# Editing a minibinder along the edge of a bacterial Aha1-like domain

The target's chain begins with a methionine, its flexible, oily side chain sitting just ahead of a beta strand. That strand and a nearby helical stretch formed the binding site on a bacterial protein annotated as an Activator of Hsp90 ATPase homologue 1/2-like C-terminal domain-containing protein.

Target sequence: MTETGEMRFSRVHQASPERLFDCMTTPEHLAQFWGPTGTTTPADNITVDLRPGGAFETTMVNDADGSTYTMKAVYAEVSRPDRLVWIEAGVEGGMRTEITFIDLGDGRTEAVTHQTNVPQAYLSAEAQAGFRTSLDRLDTYLASLDSEQ

Starting binder, 88 residues: MRVRLRLSYAMEHKGESLELITTLEFDPSDYTEEELERKVLSVAATFRAVKIEMVGGNPTEAQLREIEEMEERFLRNFREALREAAAQ

Predicted complex (target, then binder):
Amino acid sequence: MTETGEMRFSRVHQASPERLFDCMTTPEHLAQFWGPTGTTTPADNITVDLRPGGAFETTMVNDADGSTYTMKAVYAEVSRPDRLVWIEAGVEGGMRTEITFIDLGDGRTEAVTHQTNVPQAYLSAEAQAGFRTSLDRLDTYLASLDSEQ
Amino acid sequence: MRVRLRLSYAMEHKGESLELITTLEFDPSDYTEEELERKVLSVAATFRAVKIEMVGGNPTEAQLREIEEMEERFLRNFREALREAAAQ
């Protein structure tokens, strides 16, 4: 028996495509939102070699007990500000994540995420709730950037 | 006959959309009914739709009836399992 998972997700963010893309590809920005609530991913734990074939790696720390989780991926496509694709090596066959940034024309962006070859554990209600908290952290961070300007 | 069982969940709310899909590919003759039901139930908390199709060609009328009977059985058992879990 073979089992494969897939997710399609979209959310509108209050940021330009360029800002959103740059937040998703800059270690100092990623550190402010990457990972579910209750975790911390320091900028020093993030590698971004932003090119096709370049490394995208993060080591996330659980705030409660200090345990870590490392994601290791390779970028498959980098098209600023429209599209970003990476393949995560720790999953059999490689979990592929694709994000398309759609300019809504009014200062907002719809980020459309498509994941394929997704392990069943990542499709659970708990994993999906955690994923949403990471995106909520991103929206809070984006709002904080606007306040500083 | 190999089949592709598609389990899915979809939701749209306040400018956000989500679709989750799990696909199982197998020959039903390799498993007992109880093994298949346990596998489907292991993902039931997330998914609300079941679809089965034959892999590798067009089904005969007999194969289509077999697929439809399997879909009906999984849907019935899935709904029963959800009701039992909710009652506890």

The binder's second strand ran antiparallel to the target's, joined to it by backbone hydrogen bonds from T2 to S10 of the target. Each round edited the current lead, the best design up to that point, and edited positions always belong to the binder. Every structure here was computed, and every effect came from comparing predicted interfaces, with nothing measured.

## Round 1: Position 26

The first edit was F to Y at position 26, on the binder's second strand, where the phenyl ring rested against the target's M1. With tyrosine introduced, the predicted affinity of the binder for the target held about steady.

The new ring also lay against M1, and its added hydroxyl apparently made little difference. The starting design remained the lead.

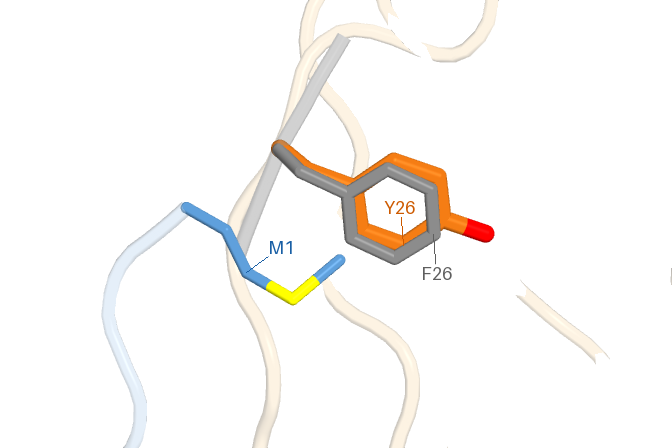
F to Y at position 26 beside the target's M1, with the old side chain in gray, the new one in orange and target residues in blue. Here and below, any dashes link polar atoms that lie close in one sampled model; a bond that most other predictions lack is treated as absent in the text.

## Round 2: Position 26

The same ring, the neighbor of the target's M1, was next changed from F to R. The arginine variant's predicted affinity for the target decreased sharply.

The model could no longer place the binder with confidence, so there were no reliable contacts to read. A charged group was plausibly a poor partner for the greasy methionine. The edit was dropped.

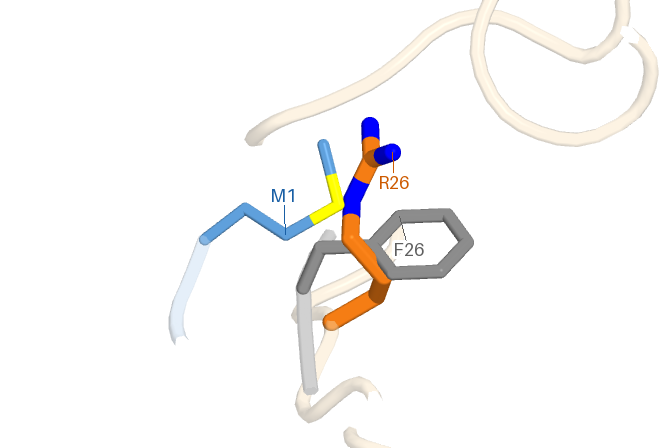
F to R at position 26, with the target's M1.

## Round 3: Position 26

This edit was F to M at position 26, again replacing the ring that touched the target's M1. As a result, predicted affinity toward the target was gained, and this variant became the current lead.

The binder's M26 kept the contact with M1, while its L24 let go of that residue. Methionine is nonpolar like phenylalanine but more pliable, so it may have fitted around M1 more comfortably.

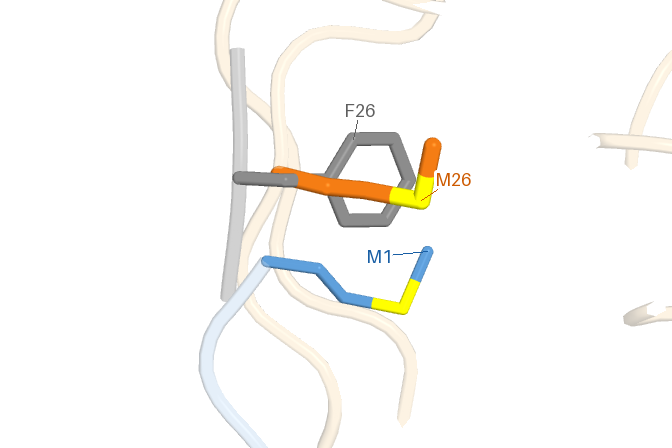
F to M at position 26, with the target's M1.

## Round 4: Position 16

At the far end of the same strand came E to Q at position 16. The glutamate leaned on the target's F9 and formed salt bridges with its R11 and R132. With glutamine introduced, the modelled affinity fell.

Q16 touched R11 and hydrogen-bonded to it, but the salt bridges and the F9 contact were gone. Since the two side chains are nearly the same size, the missing charge was the likely cause. The lead kept its glutamate.

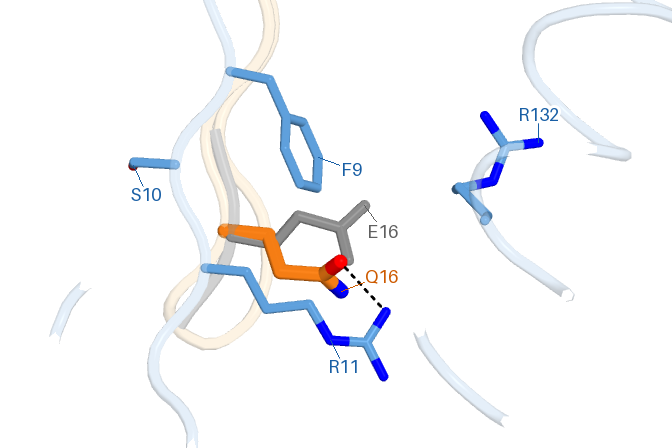
E to Q at position 16, with the target's F9, S10, R11 and R132.

## Round 5: Positions 20, 24 and 47

Three edits came together: L to Y at position 20, L to M at position 24 and F to W at position 47, in the first helix. L20 nestled among the target's M7, L123 and Q128, L24 touched its E3, and F47 met its L123. The variant's predicted affinity decreased steeply, and it was set aside.

Y20 retained M7 and Q128 but lost L123, W47 found no lasting partner, and M24 shifted to M1. A backbone hydrogen bond from the binder's G15 to the target's V12 also vanished. The larger rings may have crowded the space near L123, though no single edit could be blamed.

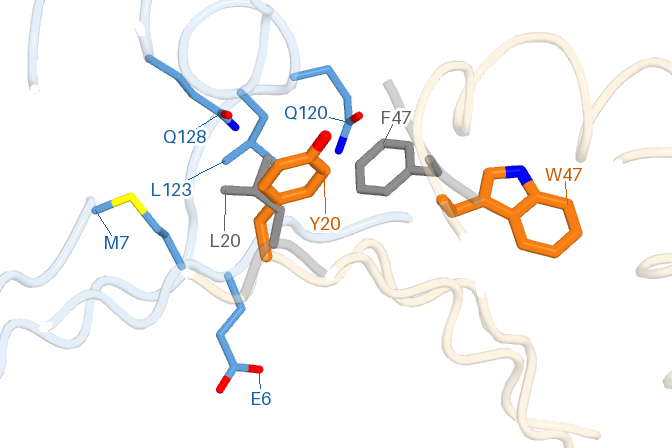
L to Y at position 20 and F to W at position 47, with target residues including M7, L123 and Q128.

## Round 6: Position 63

The edit Q to D at position 63 fell in the binder's second helix, where the glutamine had no consistent contact with the target. As a result of it, predicted affinity was lost, and the lead stayed as it was.

The aspartate made no lasting contact either, so the interface offered no explanation.

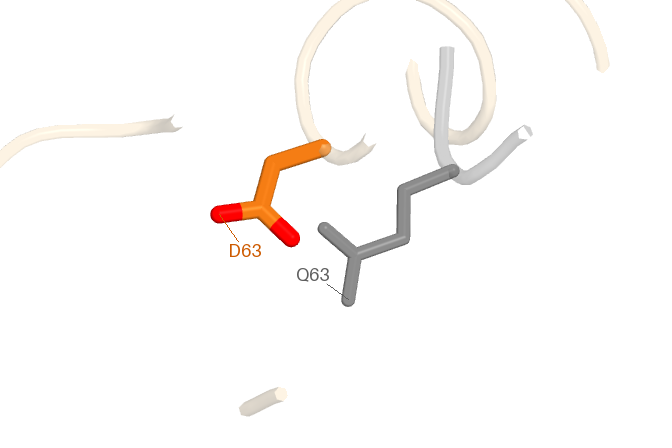
Q to D at position 63, with no target residue near enough to draw.

## Round 7: Positions 22, 43 and 58

This round combined T to K at position 22, V to I at position 43 and N to G at position 58. T22 hydrogen-bonded to the target's Q120 and to the backbone of its T4. In the current lead, neither V43 in the first helix nor N58 in a loop touched the target consistently. With these edits introduced, the computed affinity fell.

K22 kept a hydrogen bond to Q120 and formed a salt bridge with the target's E3, but gave up the T4 bond. I43 reached Q120, and G58 stayed clear of the target. The new contacts evidently did not make up for what the set cost, and none of it was kept.

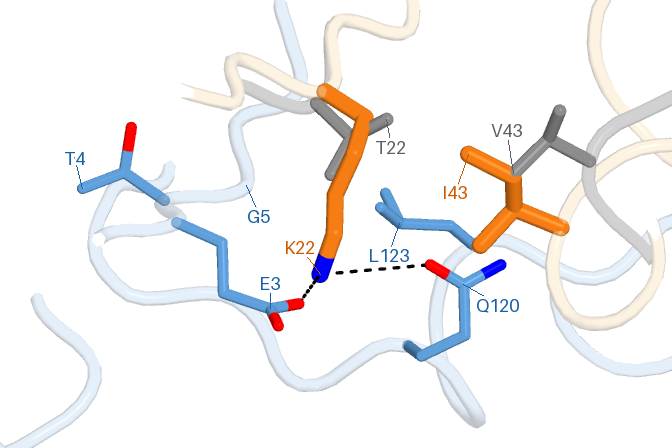
T to K at position 22 and V to I at position 43, with target residues including E3, T4 and Q120.

## Round 8: Position 24

The lone edit was L to V at position 24, where the leucine lay against the target's E3. The valine variant's predicted affinity for the target decreased.

V24 touched the target's M1 instead. Valine suits a beta strand, but it is a carbon shorter and probably could not cover E3 as leucine had. Leucine stayed.

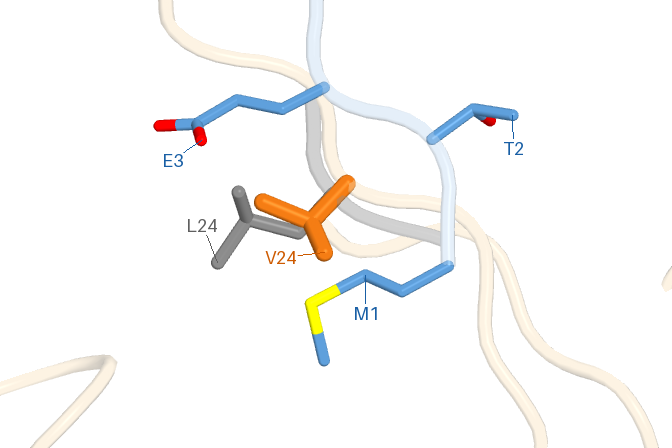
L to V at position 24, with the target's M1, T2 and E3.

## Round 9: Positions 17, 19 and 21

The edits were S to A at position 17, E to H at position 19 and I to V at position 21. These residues paired through their backbones with the target's S10, R8 and E6, respectively. S17 made a further hydrogen bond to S10, and I21 rested on E6. As a result of the edits, modelled affinity was lost, and they were discarded.

The backbone pairing survived, but the extra S10 bond and the side-chain contact with E6 did not. Side chains along the seam therefore seemed to matter too, although their separate effects were unknown.

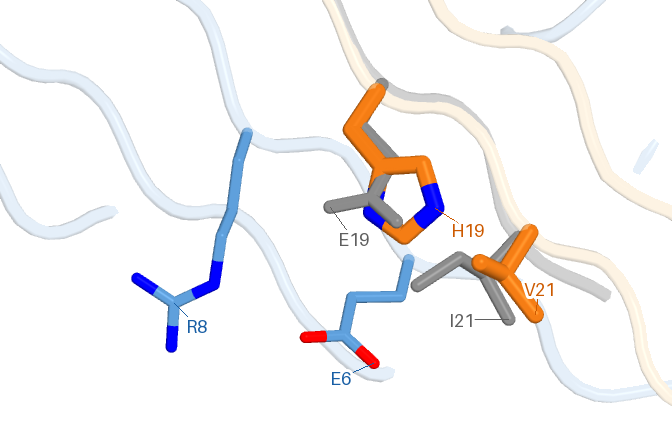
I to V at position 21 and E to H at position 19, with the target's E6 and R8.

## Round 10: Positions 19, 20 and 24

Next came E to D at position 19, L to I at position 20 and L to F at position 24. E19 paired with the target's R8 backbone, L20 sat among its M7, L123 and Q128, and L24 touched its E3. With these introduced, predicted affinity fell a long way, leaving the lead unchanged.

D19 held its pairing and F24 covered both M1 and E3, but I20 reached only L123. The binder's G15 and S17 lost their backbone bonds to the target's V12 and S10. Its E16 moved from the target's F9 onto R11, and its H13 met R132. That end of the strand appeared to have loosened, perhaps because isoleucine branches early and aspartate favors strands poorly.

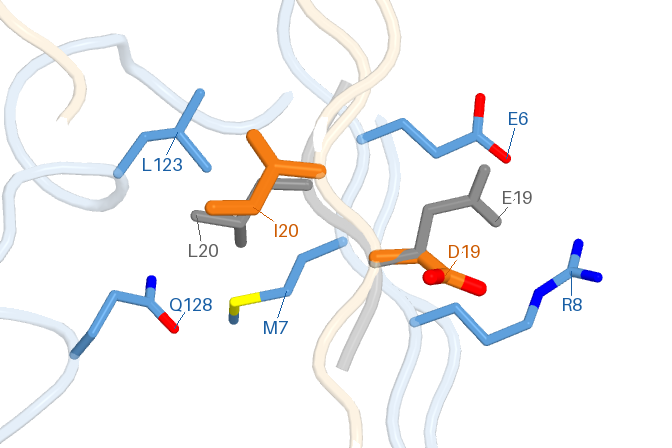
L to I at position 20 and E to D at position 19, with target residues including M7, R8, L123 and Q128.

## Round 11: Positions 16, 18 and 20

Here E to Q at position 16 was joined by L to F at position 18 and L to M at position 20. E16 bridged to the target's R11 and R132 and touched its F9, L18 covered its M7 and F9, and L20 met its M7, L123 and Q128. The variant's expected affinity decreased greatly, and it was not kept.

Q16 again traded its salt bridges for a hydrogen bond to R11. F18 added a contact with Q128 while M20 lost that one, and the binder's G15 parted from the target's V12. The drop exceeded that of glutamine alone, suggesting that one or both leucine replacements added to the cost.

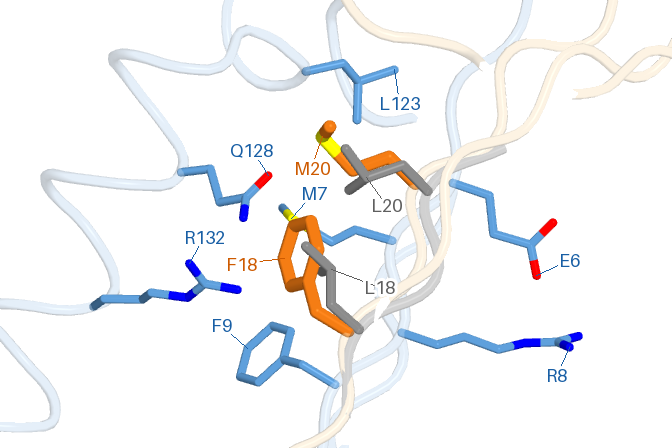
L to F at position 18 and L to M at position 20, with target residues including M7, F9, L123 and Q128.

## Round 12: Positions 19, 20 and 39

This set was E to G at position 19, L to K at position 20 and K to R at position 39. E19 paired with the target's R8, and L20 lay among its M7, L123 and Q128. K39, in the first helix, touched the target's M1 and formed a salt bridge with its E3. As a result of the set, much predicted affinity was lost, and the lead stood.

R39 reproduced the lysine's contacts, and G19 still paired with R8. K20 touched L123 and hydrogen-bonded to its backbone but left M7 and Q128. A charge in this largely oily spot and a floppy glycine in the strand were both plausible causes.

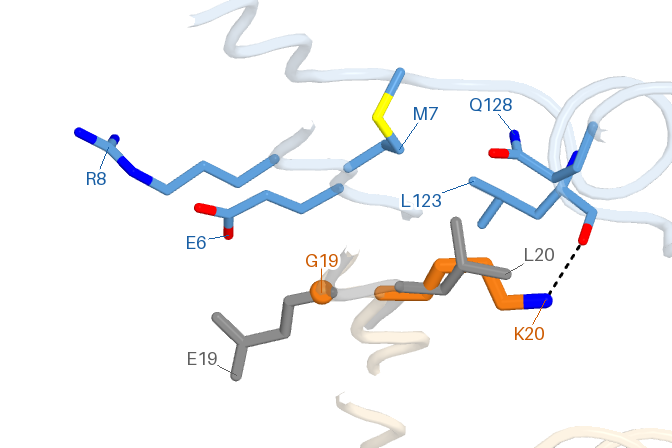
L to K at position 20 and E to G at position 19, with target residues including M7, R8, L123 and Q128.

## Round 13: Position 25

The edit was E to D at position 25, whose backbone paired with the target's T2. With aspartate introduced, the computed affinity fell, so glutamate was retained.

The pairing persisted, and the binder's L24 even regained the target's M1. The contacts did not account for the loss, though aspartate's weaker preference for strands might have.

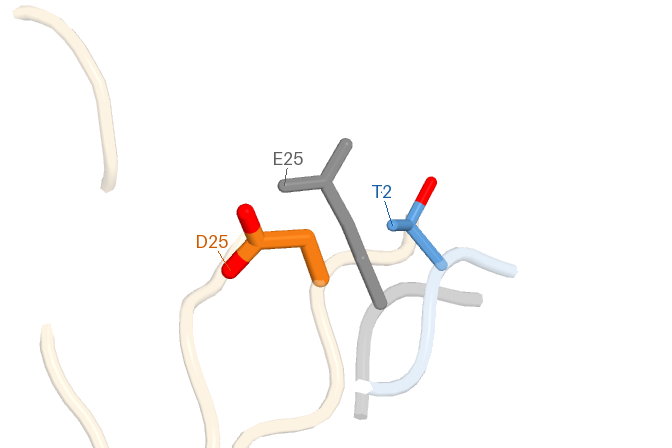
E to D at position 25, with the target's T2.

## Round 14: Positions 18, 25 and 31

This round made L to I at position 18, E to R at position 25 and Y to A at position 31. L18 covered the target's M7 and F9, and E25 paired with its T2. Y31, in a loop, lay against the target's M1 and hydrogen-bonded to its backbone. The variant's predicted affinity decreased drastically, and it went no further.

No trustworthy bound arrangement emerged. Alanine could supply neither the tyrosine's ring nor its hydroxyl, but the edits touched both ends of the interface, and any of them could have contributed.

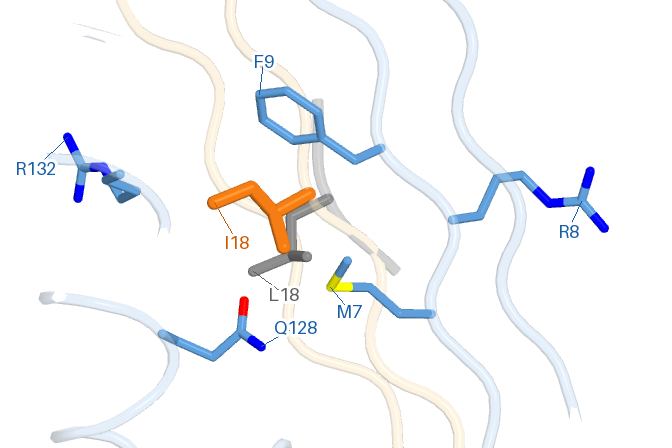
L to I at position 18, with target residues including M7 and F9.

## Round 15: Position 16

The edit E to A at position 16 removed the glutamate that touched the target's F9 and bridged to its R11 and R132. As a result, modelled affinity was lost, and the edit was dropped.

A16 merely rested against R11. Both neutral replacements had now cost affinity in the predictions, which suggested that this arginine-rich corner preferred an acid.

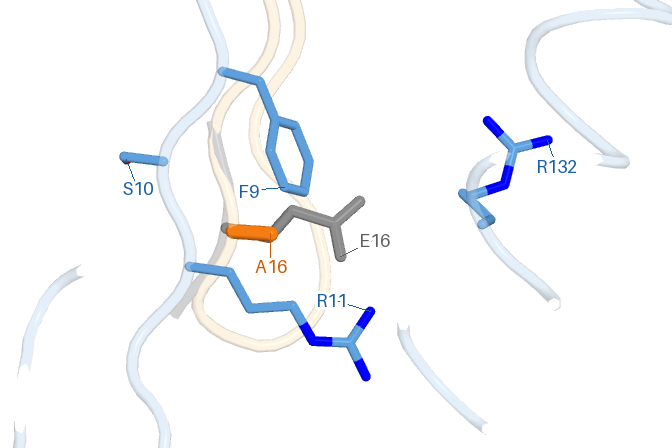
E to A at position 16, with the target's F9, S10, R11 and R132.

## Round 16: Positions 19, 22 and 24

The edits were E to L at position 19, T to W at position 22 and L to N at position 24. E19 paired with the target's R8, T22 hydrogen-bonded to its T4 backbone and Q120, and L24 touched its E3. With these introduced, predicted affinity fell, and the lead was unchanged.

L19 added a side-chain contact with R8, W22 spanned E3 and L123, and N24 touched M1 and E3. The binder's S42 and V43 reached the target's Q120, and its T46 bonded to the L123 backbone. The threonine's hydrogen bonds at position 22 were gone, however, and may have been worth more than the broader contact.

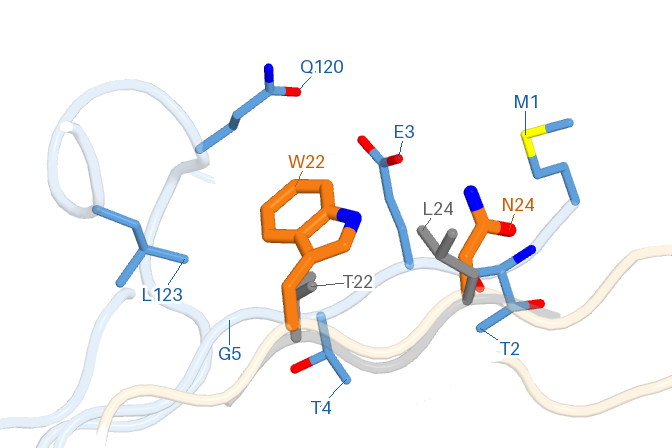
T to W at position 22 and L to N at position 24, with target residues including M1, E3, Q120 and L123.

## Round 17: Positions 4, 63 and 77

This round combined R to E at position 4, in the first strand, with Q to D at position 63 and N to E at position 77, both in the second helix. None of the old residues touched the target consistently. The variant's predicted affinity increased greatly, and it became the current lead.

The new residues stayed off the target too, but other contacts moved. The binder's R6 formed a salt bridge with the target's E6, and its V50 settled against A125 and Q128. Meanwhile the binder's G15, E16 and L20 lost their links to the target's V12, R132 and Q128, respectively.

The effect was presumably indirect. Removing the arginine at position 4 might have changed how its neighbor R6 sat, or the added negative charge might have mattered overall. The edit at position 63 had been unfavorable alone and the other two were never tested separately, so the credit belonged to the set.

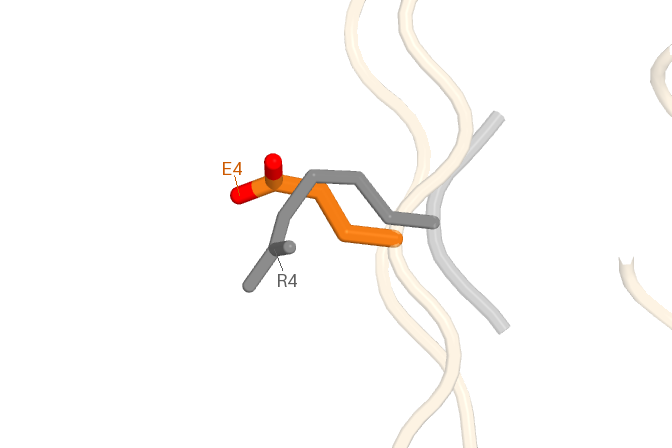
R to E at position 4, with no target residue near enough to draw.

## Round 18: Positions 19, 36 and 39

The new lead received E to D at position 19, L to F at position 36 and K to N at position 39. E19 paired with the target's R8, L36 in the first helix grazed its M1, and K39 touched M1 while bridging to its E3. As a result, a great deal of predicted affinity was lost, and the edits were discarded.

D19 kept its pairing, but F36 made no lasting contact, and N39 only brushed M1 and had no salt bridge. The binder's R6 lost its bridge to the target's E6, and its T22 and Y31 no longer pressed on Q120 and M1, although its E16 recovered R132. A weaker hold around M1 and E3 was one likely contributor.

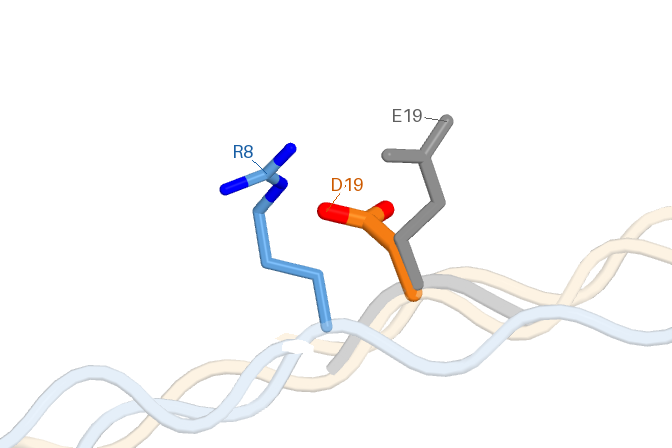
E to D at position 19, with the target's R8.

## Round 19: Position 53

The edit was E to D at position 53, in the first helix, where the glutamate touched the target's A129 and formed a salt bridge with its R132. With aspartate introduced, the expected affinity held roughly steady.

D53 kept the salt bridge and lost the A129 contact, suggesting that charge mattered more than length here. The lead retained E53.

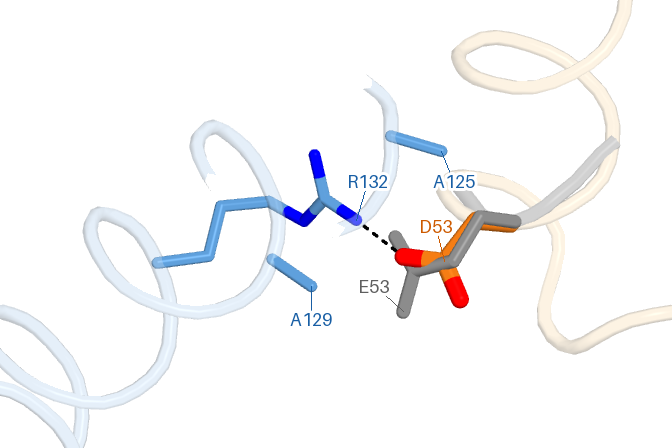
E to D at position 53, with the target's A125, A129 and R132.

## The best design and what this target wants

The best design was the lead from round 17, carrying F to M at position 26, R to E at position 4, Q to D at position 63 and N to E at position 77. Its interface was modelled with confidence, and its predicted affinity was far above that of the start.

Final binder: MRVELRLSYAMEHKGESLELITTLEMDPSDYTEEELERKVLSVAATFRAVKIEMVGGNPTEADLREIEEMEERFLREFREALREAAAQ

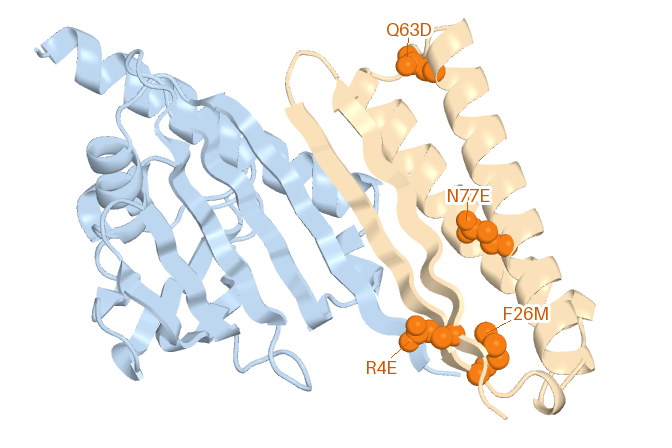
The final complex, with the target in pale blue, the binder in pale orange and side chains that differ from the start as orange spheres.

The predictions favored an intact strand pairing, with binder positions 17, 19, 21, 23 and 25 bonded to the target's S10, R8, E6, T4 and T2. Between them, they favored leucines at 18 and 20 over the target's F9 and M7, threonine at 22 by its Q120, and leucine at 24 by its E3. Every variant that replaced L18 or L20 fared far worse, though always alongside other edits.

Around the target's M1, the models preferred methionine at binder position 26, tolerated an aromatic ring and strongly disfavored arginine. The binder's Y31 and K39 completed that cluster, with the lysine also bridging to the target's E3. At the other end, they favored glutamate at 16 for the target's R11 and accepted either acid at 53 for its R132. The best design also set the binder's R6 against the target's E6 and its V50 against A125 and Q128, contacts that arrived with the acidic edits away from the interface.

The predictions argued against neutralizing position 16, shortening the leucine at 24 or placing aspartate at 25. Less certainly, since these came only in combinations, they argued against aspartate or glycine at 19 and against large rings or a positive charge in the cluster around the target's M7 and L123.